Q: A glutamate sits between a valine and a lysine on one strand of the target, the bacterial large ribosomal subunit protein uL24. How does the starting nanobody meet it?

Target: MSIPRIKKGDTVAAIAGVNAGKSGKVLQVVPAKGRVLVEGVNLGKKTLRKTQDTPQGGIVEKEKPMALSNVLLYCPECKKGVRTGRAQDGERRTRKCKSCGHAFDS

Starting nanobody: QVQLAETGGGLVQPGGARTLSCAASESLSSFFSVGWYRQAPGKPRELVAEINIYGFTHYGDSLKGRFTISRDNAANTVNLQMNNLAPEDTALYYCNAAKRLGPYRQLYWGQGTQVTVSS

Here is the predicted structure of the unmutated complex.
């Protein structure tokens, strides 16, 4: 079974649109729609009502889904989004930075 | 109550430099991101710089190369180094912070500090 290119908890960099150059951790992948939620990226505003249980209502932000094709896995050694290859680590396959060989699945 | 306090504003000559500092009433580690916005009279508030808890930075498009944001965890401050200032940089500069609130990000703002780049 192949390893997904992007999975929850990965650090990714946005490569297109108004969010290009922003990086964050993947909060959720929605595979059926080809979408991803990235912490701090593609933010929208929302107004929350003040209640006795939520006294800090008001305007907040929420990550909006963005296309998986618009993100790359962030390599901490290259300090940018990179393409990945696969490598054998014992009996399993792992994701590896094509530029520097950094292993993402250690 | 989260409180953010900006310092370092004032009058600066064109070509000059200035460092803004933002102190928070609680540890900066409790915020997912902190940063700076600015607003000139009659213009919308715009992003200057932000830095998240993981160290990633992002700058406004028109500010590339002149401004640097940094986090000083020991002093519990977020600093904005501004170089080569020009009259168009005249604005009220606001410290901003974001905290995770379930699926949302709660925003906090300082009162602002004025930077004026004179003739």
């Amino acid at each position: 079974m192949s390893i997904p290119r992007i999975k929850k908890g990965d650090t990714v960099a946005a490569i297109a649109g108004v969010n290009a150059g922003k990086s964050g951790k993947v909060l959720q992948v929605v595979p059926a729609k080809g979408r991803v939620l990235v912490e701090g990226v593609n933010l929208g505003k929302k107004t929350l009502r003040k209640t006795q249980d939520t006294p800090q209502g008001g305007i907040v932000e929420k990550e909006k889904p963005m296309a998986l094709s618009n993100v790359l896995l962030y390599c901490p050694e290259c300090k940018k989004g990179v393409r990945t290859g696969r490598a054998q680590d014992g009996e399993r396959r792992t994701r590896k930075c094509k530029s520097c060989g950094h292993a993402f699945d250690s | 109550q989260v409180q953010l306090a900006e310092t370092g504003g004032g009058l600066v000559q064109p070509g000059g430099a200035r460092t803004l500092s933002c102190a928070a009433s609680e540890s900066l580690s409790s915020f997912f991101s902190v940063g700076w916005y600015r607003q000139a009279p009659g213009k919308p508030r715009e992003l200057v710089a932000e830095i998240n808890i993981y160290g990633f930075t992002h700058y406004g498009d028109s500010l590339k190369g002149r401004f640097t944001i940094s986090r000083d965890n020991a002093a519990n401050t977020v600093n904005l180094q501004m170089n080569n200032l020009a009259p168009e940089d005249t604005a009220l500069y606001y410290c901003n912070a974001a905290k995770r609130l379930g699926p949302y990000r709660q925003l906090y703002w300082g009162q602002g500090t004025q930077v004026t780049v004179s003739s």

A: That is the target's Glu61, and the binder's CDR3 loop lies against it, while CDR1 and CDR2 reach the target's Glu39 and a patch around Lys22 and Lys25. Numbering is sequential along each chain, with no antibody scheme. All structures and binding effects here are model predictions, not experimental findings.

Q: The first round makes Arg105Gln in the binder's CDR3. The arginine rests on the target's Leu43 and Glu61, holding Glu61 by a salt bridge and a backbone-to-backbone hydrogen bond. What happens?

A: By the model, the variant is more likely to bind, and it becomes the working design. Gln105 keeps the backbone bond and packs against Glu61. Elsewhere, the binder's Phe32 reaches the target's Gly40, and its Tyr54 hydrogen-bonds to Lys25. The salt bridge seems dispensable, and the smaller side chain may let the other loops settle.

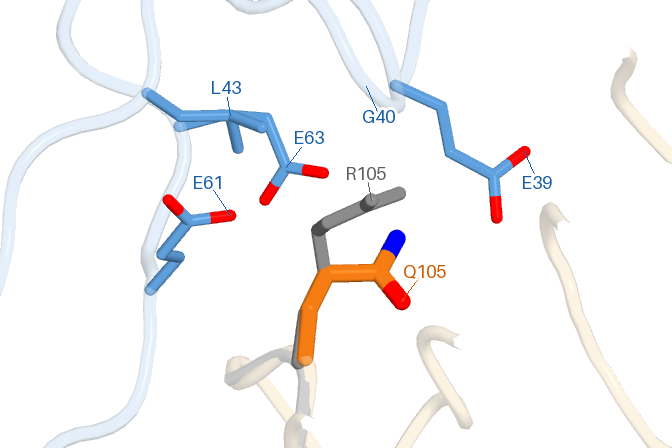
Arg105Gln near the target's Leu43 and Glu61, with the old side chain gray, the new one orange and target residues blue. These views use one predicted model apiece and draw its polar contacts as dashes; some don't hold up in repeat predictions, and the text doesn't count them.

Q: Next door, the binder's Gln106 leans on the target's Val60. What about Gln106Arg?

A: Predicted binding becomes more likely again, and the edit is kept. Arg106 hydrogen-bonds to the backbone of the target's Gly57, probably thanks to its longer reach. The binder's Gln105 adds packing on Leu43 and another hydrogen bond to Glu61, though its Arg100 loses a salt bridge to Glu39.

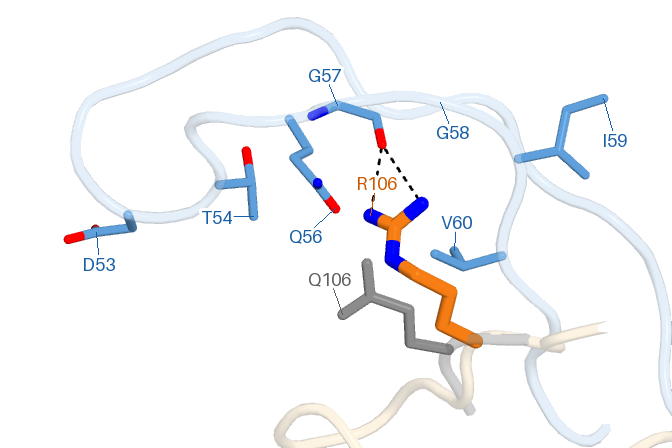
Gln106Arg beside the target's Gln56, Gly57 and Val60.

Q: The binder's Tyr104, also in CDR3, lies against the target's Lys46, Leu48, Val60 and Lys62. What does Tyr104Arg do?

A: The model finds it far less likely to bind, so Tyr104 stays. No reliable pose emerges. A positive charge between lysines is plausibly a poor substitute for a ring that can cover their carbon chains and the hydrophobic residues nearby.

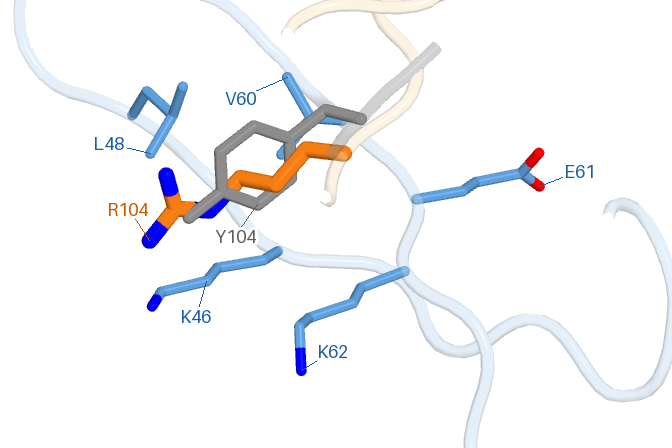
Tyr104Arg among the target's Lys46, Leu48, Val60 and Lys62.

Q: And Tyr104Ser, against those same residues?

A: This too is much less likely to bind in the model, and is dropped. Serine reaches only Val60. Since it adds no charge, lost packing seems enough to cause a large setback.

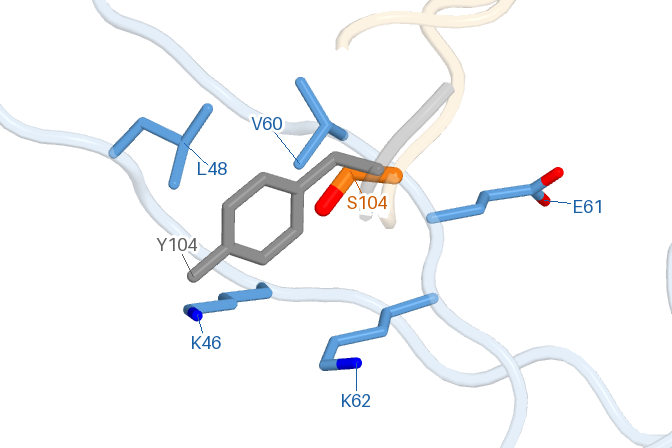
Tyr104Ser with the target's Lys46, Leu48, Val60 and Lys62.

Q: In CDR2, the binder's Tyr54 packs on the target's Lys25 and hydrogen-bonds to it and Glu39. How does Tyr54Arg fare?

A: It is about as likely to bind, by the model, and is not adopted. Arg54 forms a salt bridge with Glu39 but lies against the similarly charged Lys25, so attraction and repulsion may cancel.

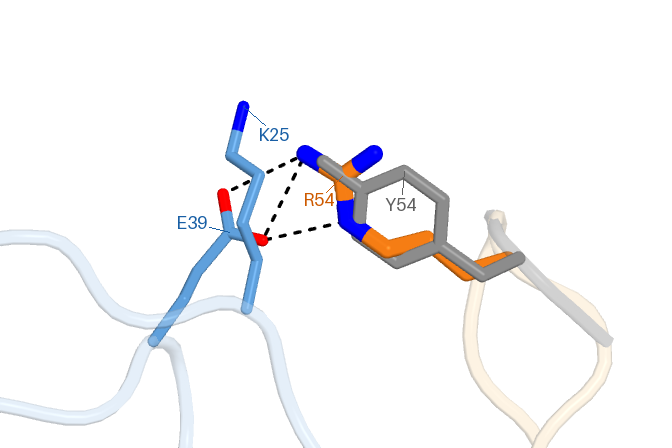
Tyr54Arg by the target's Lys25 and Glu39.

Q: What about Leu101Glu in CDR3, where the leucine only grazes the target's Val60?

A: The predicted chance of binding hardly moves, and the working design stands. Glu101 brushes Gln56 and Val60, probably too lightly to matter. The binder's Arg100 regains its bridge to Glu39, while Gln105 gives up Leu43 and its added bond to Glu61.

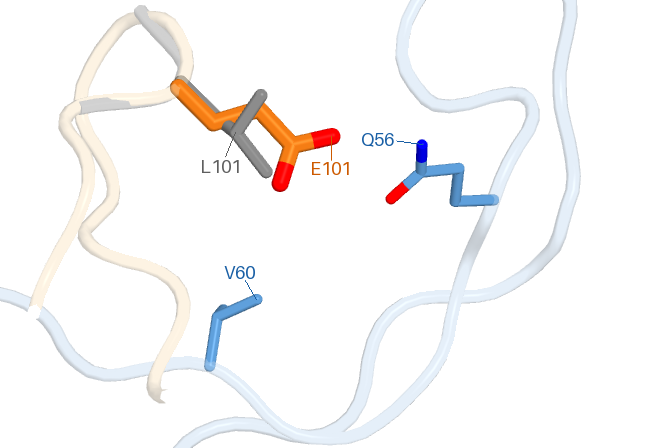
Leu101Glu near the target's Gln56 and Val60.

Q: The binder's His58, in CDR2, rests on the target's Lys22. What follows from His58Gly?

A: Binding becomes far less likely, by the model, so the histidine remains. Glycine leaves Lys22 and just skims Gly21. Both the missing ring and a more flexible backbone could contribute.

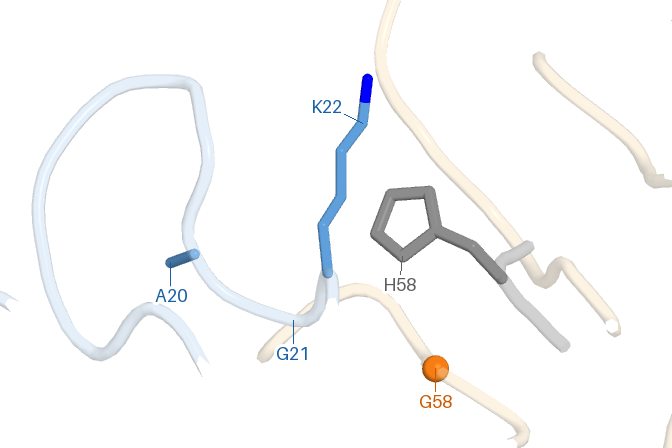
His58Gly beside the target's Gly21 and Lys22.

Q: This round combines Ser33Arg, Tyr54Arg and Pro103Lys. Ser33, in CDR1, has no lasting target contact, Tyr54 holds Lys25 and Glu39, and Pro103, in CDR3, skims Glu61 through Glu63. The result?

A: The model rates the set much less likely to bind, and it is discarded. Arg33 grazes Gly40, Leu43 and Glu61, Arg54 bridges to Glu39 near Lys25, and Lys103 packs on Lys62. The binder's Gln105 trades a hydrogen bond with Glu61 for one with Glu63. Crowding or excess positive charge may be responsible, but no edit is isolated.

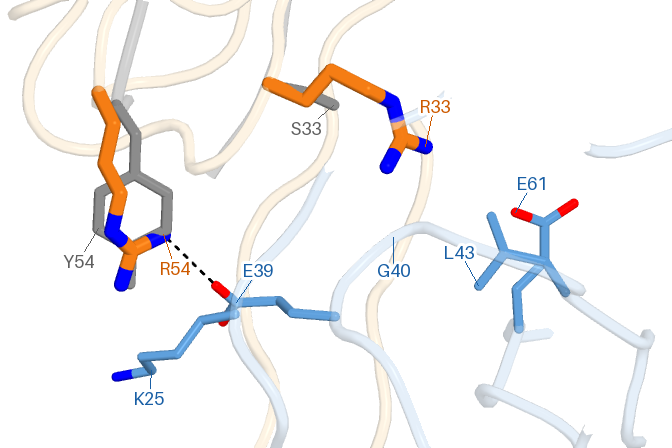
Tyr54Arg and Ser33Arg near the target's Lys25, Glu39, Leu43 and Glu61.

Q: Then come Phe56Asn, Pro103Leu and Tyr104Ser. Phe56, in CDR2, covers the target's Thr11, Ser23 and Tyr74, Pro103 has its light contacts, and Tyr104 fills its patch. What do they do together?

A: They leave the design far less likely to bind, by the model, and none is kept. The complex has no dependable pose. Tyr104Ser was very costly alone, so this says little about the other edits.

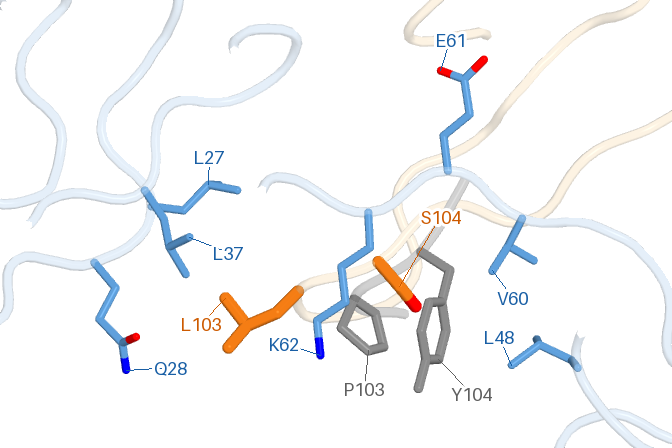
Tyr104Ser and Pro103Leu near the target's Leu48, Val60 and Lys62.

Q: What of Phe31Leu with Tyr54Arg and Leu101Glu? Phe31, in CDR1, makes no consistent target contact, Tyr54 meets Lys25 and Glu39, and Leu101 grazes Val60.

A: The model makes this combination more likely to bind, and all three edits enter the working design. Leu31 stays off the target, Arg54 and Glu101 sit as they did singly, and the binder's Arg106 now packs on Gln56. Tyr54Arg and Leu101Glu each changed little alone, and Phe31Leu is untested alone, so none can take the credit. The contacts do not clearly explain the gain.

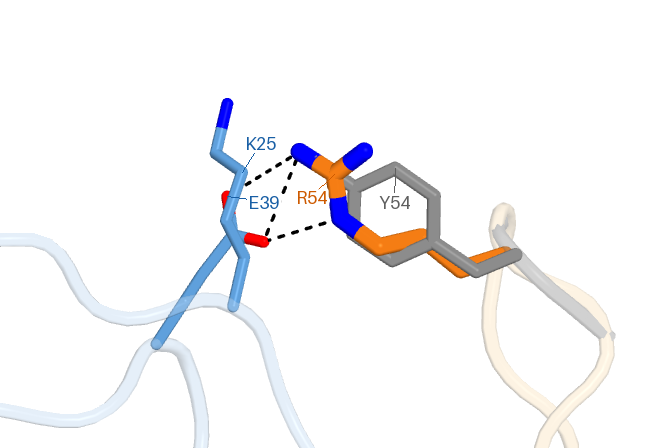
Tyr54Arg with the target's Lys25 and Glu39.

Q: Now take Tyr104Arg, Leu107Pro and Tyr108Lys, all in CDR3. Tyr104 covers the patch around Leu48, Leu107 rests on Glu61, and Tyr108 brushes Gln56. How does that go?

A: Predicted binding is much less likely, and the working design is unchanged. No trustworthy pose appears, as with Tyr104Arg alone, which could account for the result. Proline might also distort the backbone.

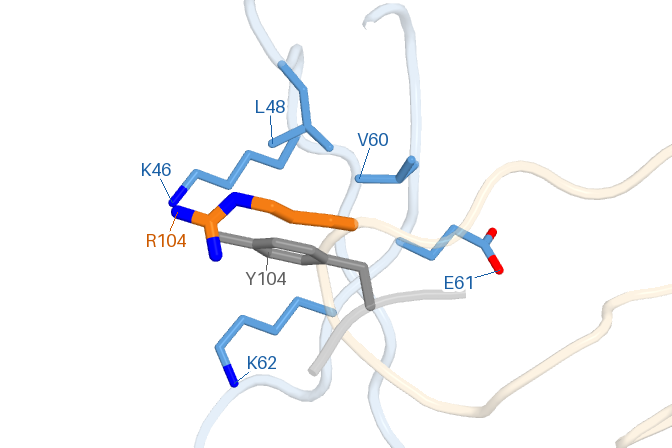
Tyr104Arg, laid onto the earlier design's pose, among the target's Lys46, Leu48, Val60 and Lys62.

Q: Another round joins Phe32Thr, Tyr104Trp and Leu107Tyr. Phe32, in CDR1, lies on the target's Glu39 and Gly40, with Tyr104 and Leu107 placed as before. What is predicted?

A: A design far less likely to bind, which is set aside. Trp104 retains the tyrosine's partners and Tyr107 hydrogen-bonds to Glu61, but Thr32 loses steady contact. The binder's Gln105 also loses Leu43 and its added bond to Glu61. Losing the Phe32 ring or crowding CDR3 could each explain this.

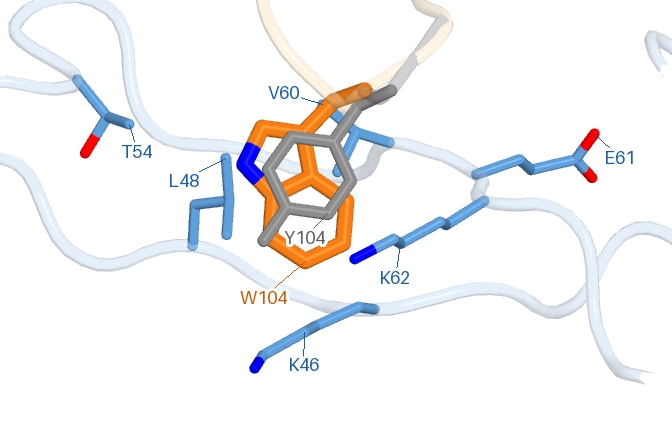
Tyr104Trp among the target's Lys46, Leu48, Val60 and Lys62.

Q: What about Tyr104Val alone, where the ring spans Lys46, Leu48, Val60 and Lys62?

A: It is less likely to bind, by the model, so tyrosine is retained. Valine packs on Val60 and Lys62 but misses Lys46 and Leu48, and the binder's Arg106 loses its packing on Gln56. Hydrophobic character apparently helps only partly without the ring's reach.

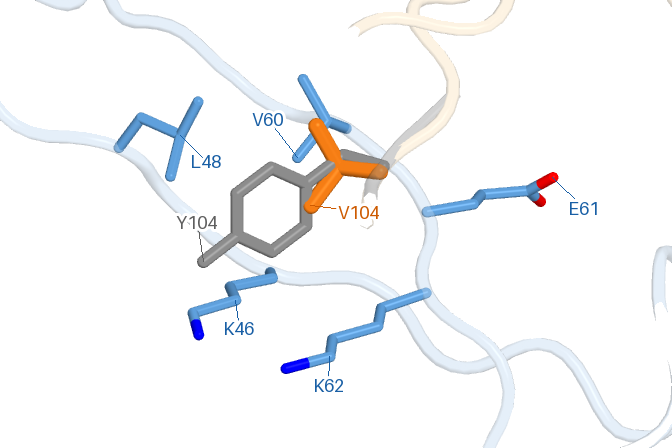
Tyr104Val with the target's Lys46, Leu48, Val60 and Lys62.

Q: Pro103 now lightly touches the target's Lys62 and Glu63. What does Pro103Lys do by itself?

A: The model finds binding about equally likely, and proline stays. Lys103 packs on Lys62 to no evident benefit. That makes Ser33Arg a suspect in the earlier combination, though the background differs and the edits may interact.

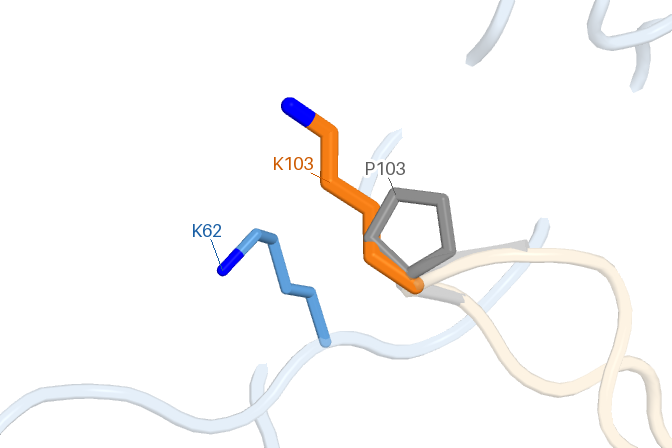
Pro103Lys beside the target's Lys62.

Q: And Leu107Val, where the leucine lies against the target's Glu61?

A: The modelled likelihood of binding holds level, and the edit is not taken up. Valine still reaches Glu61, so the extra length seems unnecessary.

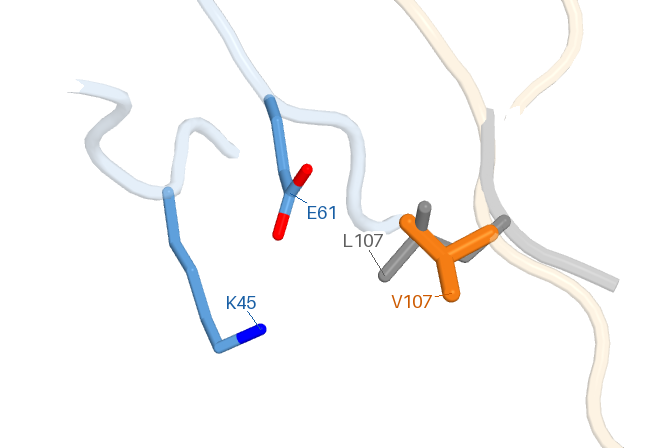
Leu107Val near the target's Lys45 and Glu61.

Q: What does Leu107Ala do at that same Glu61 contact?

A: Again it is no more or less likely to bind, by the model, and leucine stays. Alanine makes no lasting contact, which suggests this packing contributes little.

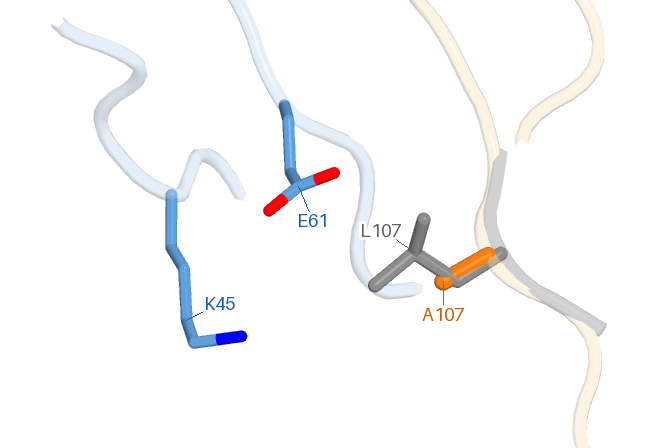
Leu107Ala near the target's Lys45 and Glu61.

Q: Consider Arg54Tyr, Lys99Arg and Gln105Arg. Arg54 bridges to Glu39 beside Lys25, Lys99 in CDR3 has no regular target contact, and Gln105 meets Leu43 and Glu61. Where does that lead?

A: To a design less likely to bind, by the model, so none carries forward. Tyr54 packs on Lys25 and hydrogen-bonds to Glu39, while Arg99 stays off the target. Arg105 regains its salt bridge to Glu61, as does Arg100 to Glu39. The loss fits the earlier preference for Gln105, although the edits cannot be separated.

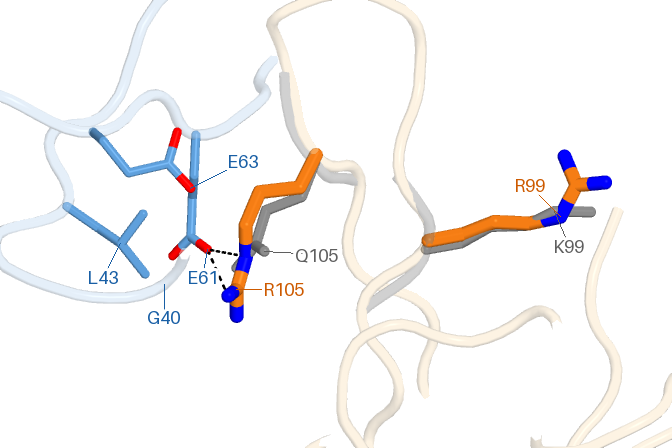
Gln105Arg and Lys99Arg near the target's Leu43, Glu61 and Glu63.

Q: Which design comes out best overall?

A: The one carrying Phe31Leu, Tyr54Arg, Leu101Glu, Arg105Gln and Gln106Arg. By the model it is far more likely to bind than the start, with moderate confidence in its interface.

Final nanobody: QVQLAETGGGLVQPGGARTLSCAASESLSSLFSVGWYRQAPGKPRELVAEINIRGFTHYGDSLKGRFTISRDNAANTVNLQMNNLAPEDTALYYCNAAKREGPYQRLYWGQGTQVTVSS

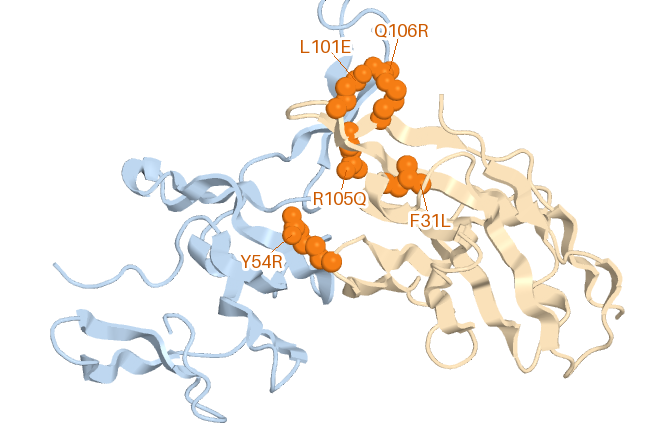
The whole final complex, with the target pale blue, the binder pale orange and side chains that differ from the start as orange spheres.

Q: What does this target want from a binder?

A: The predictions favor tyrosine at binder position 104, spanning the target's Lys46, Leu48, Val60 and Lys62. They favor neutral glutamine at 105, with backbone paired to Glu61, arginine at 106 reaching the Gly57 loop, and histidine at 58 against Lys22. Phe32 and Phe56 supply further ring packing and Arg100 bridges to Glu63, though none is tested alone. Positions 54, 101, 103 and 107 tolerate the single edits tried.

The predictions argue against a small or positively charged side chain at 104, against glycine at 58, and against assuming that another salt bridge makes binding more likely.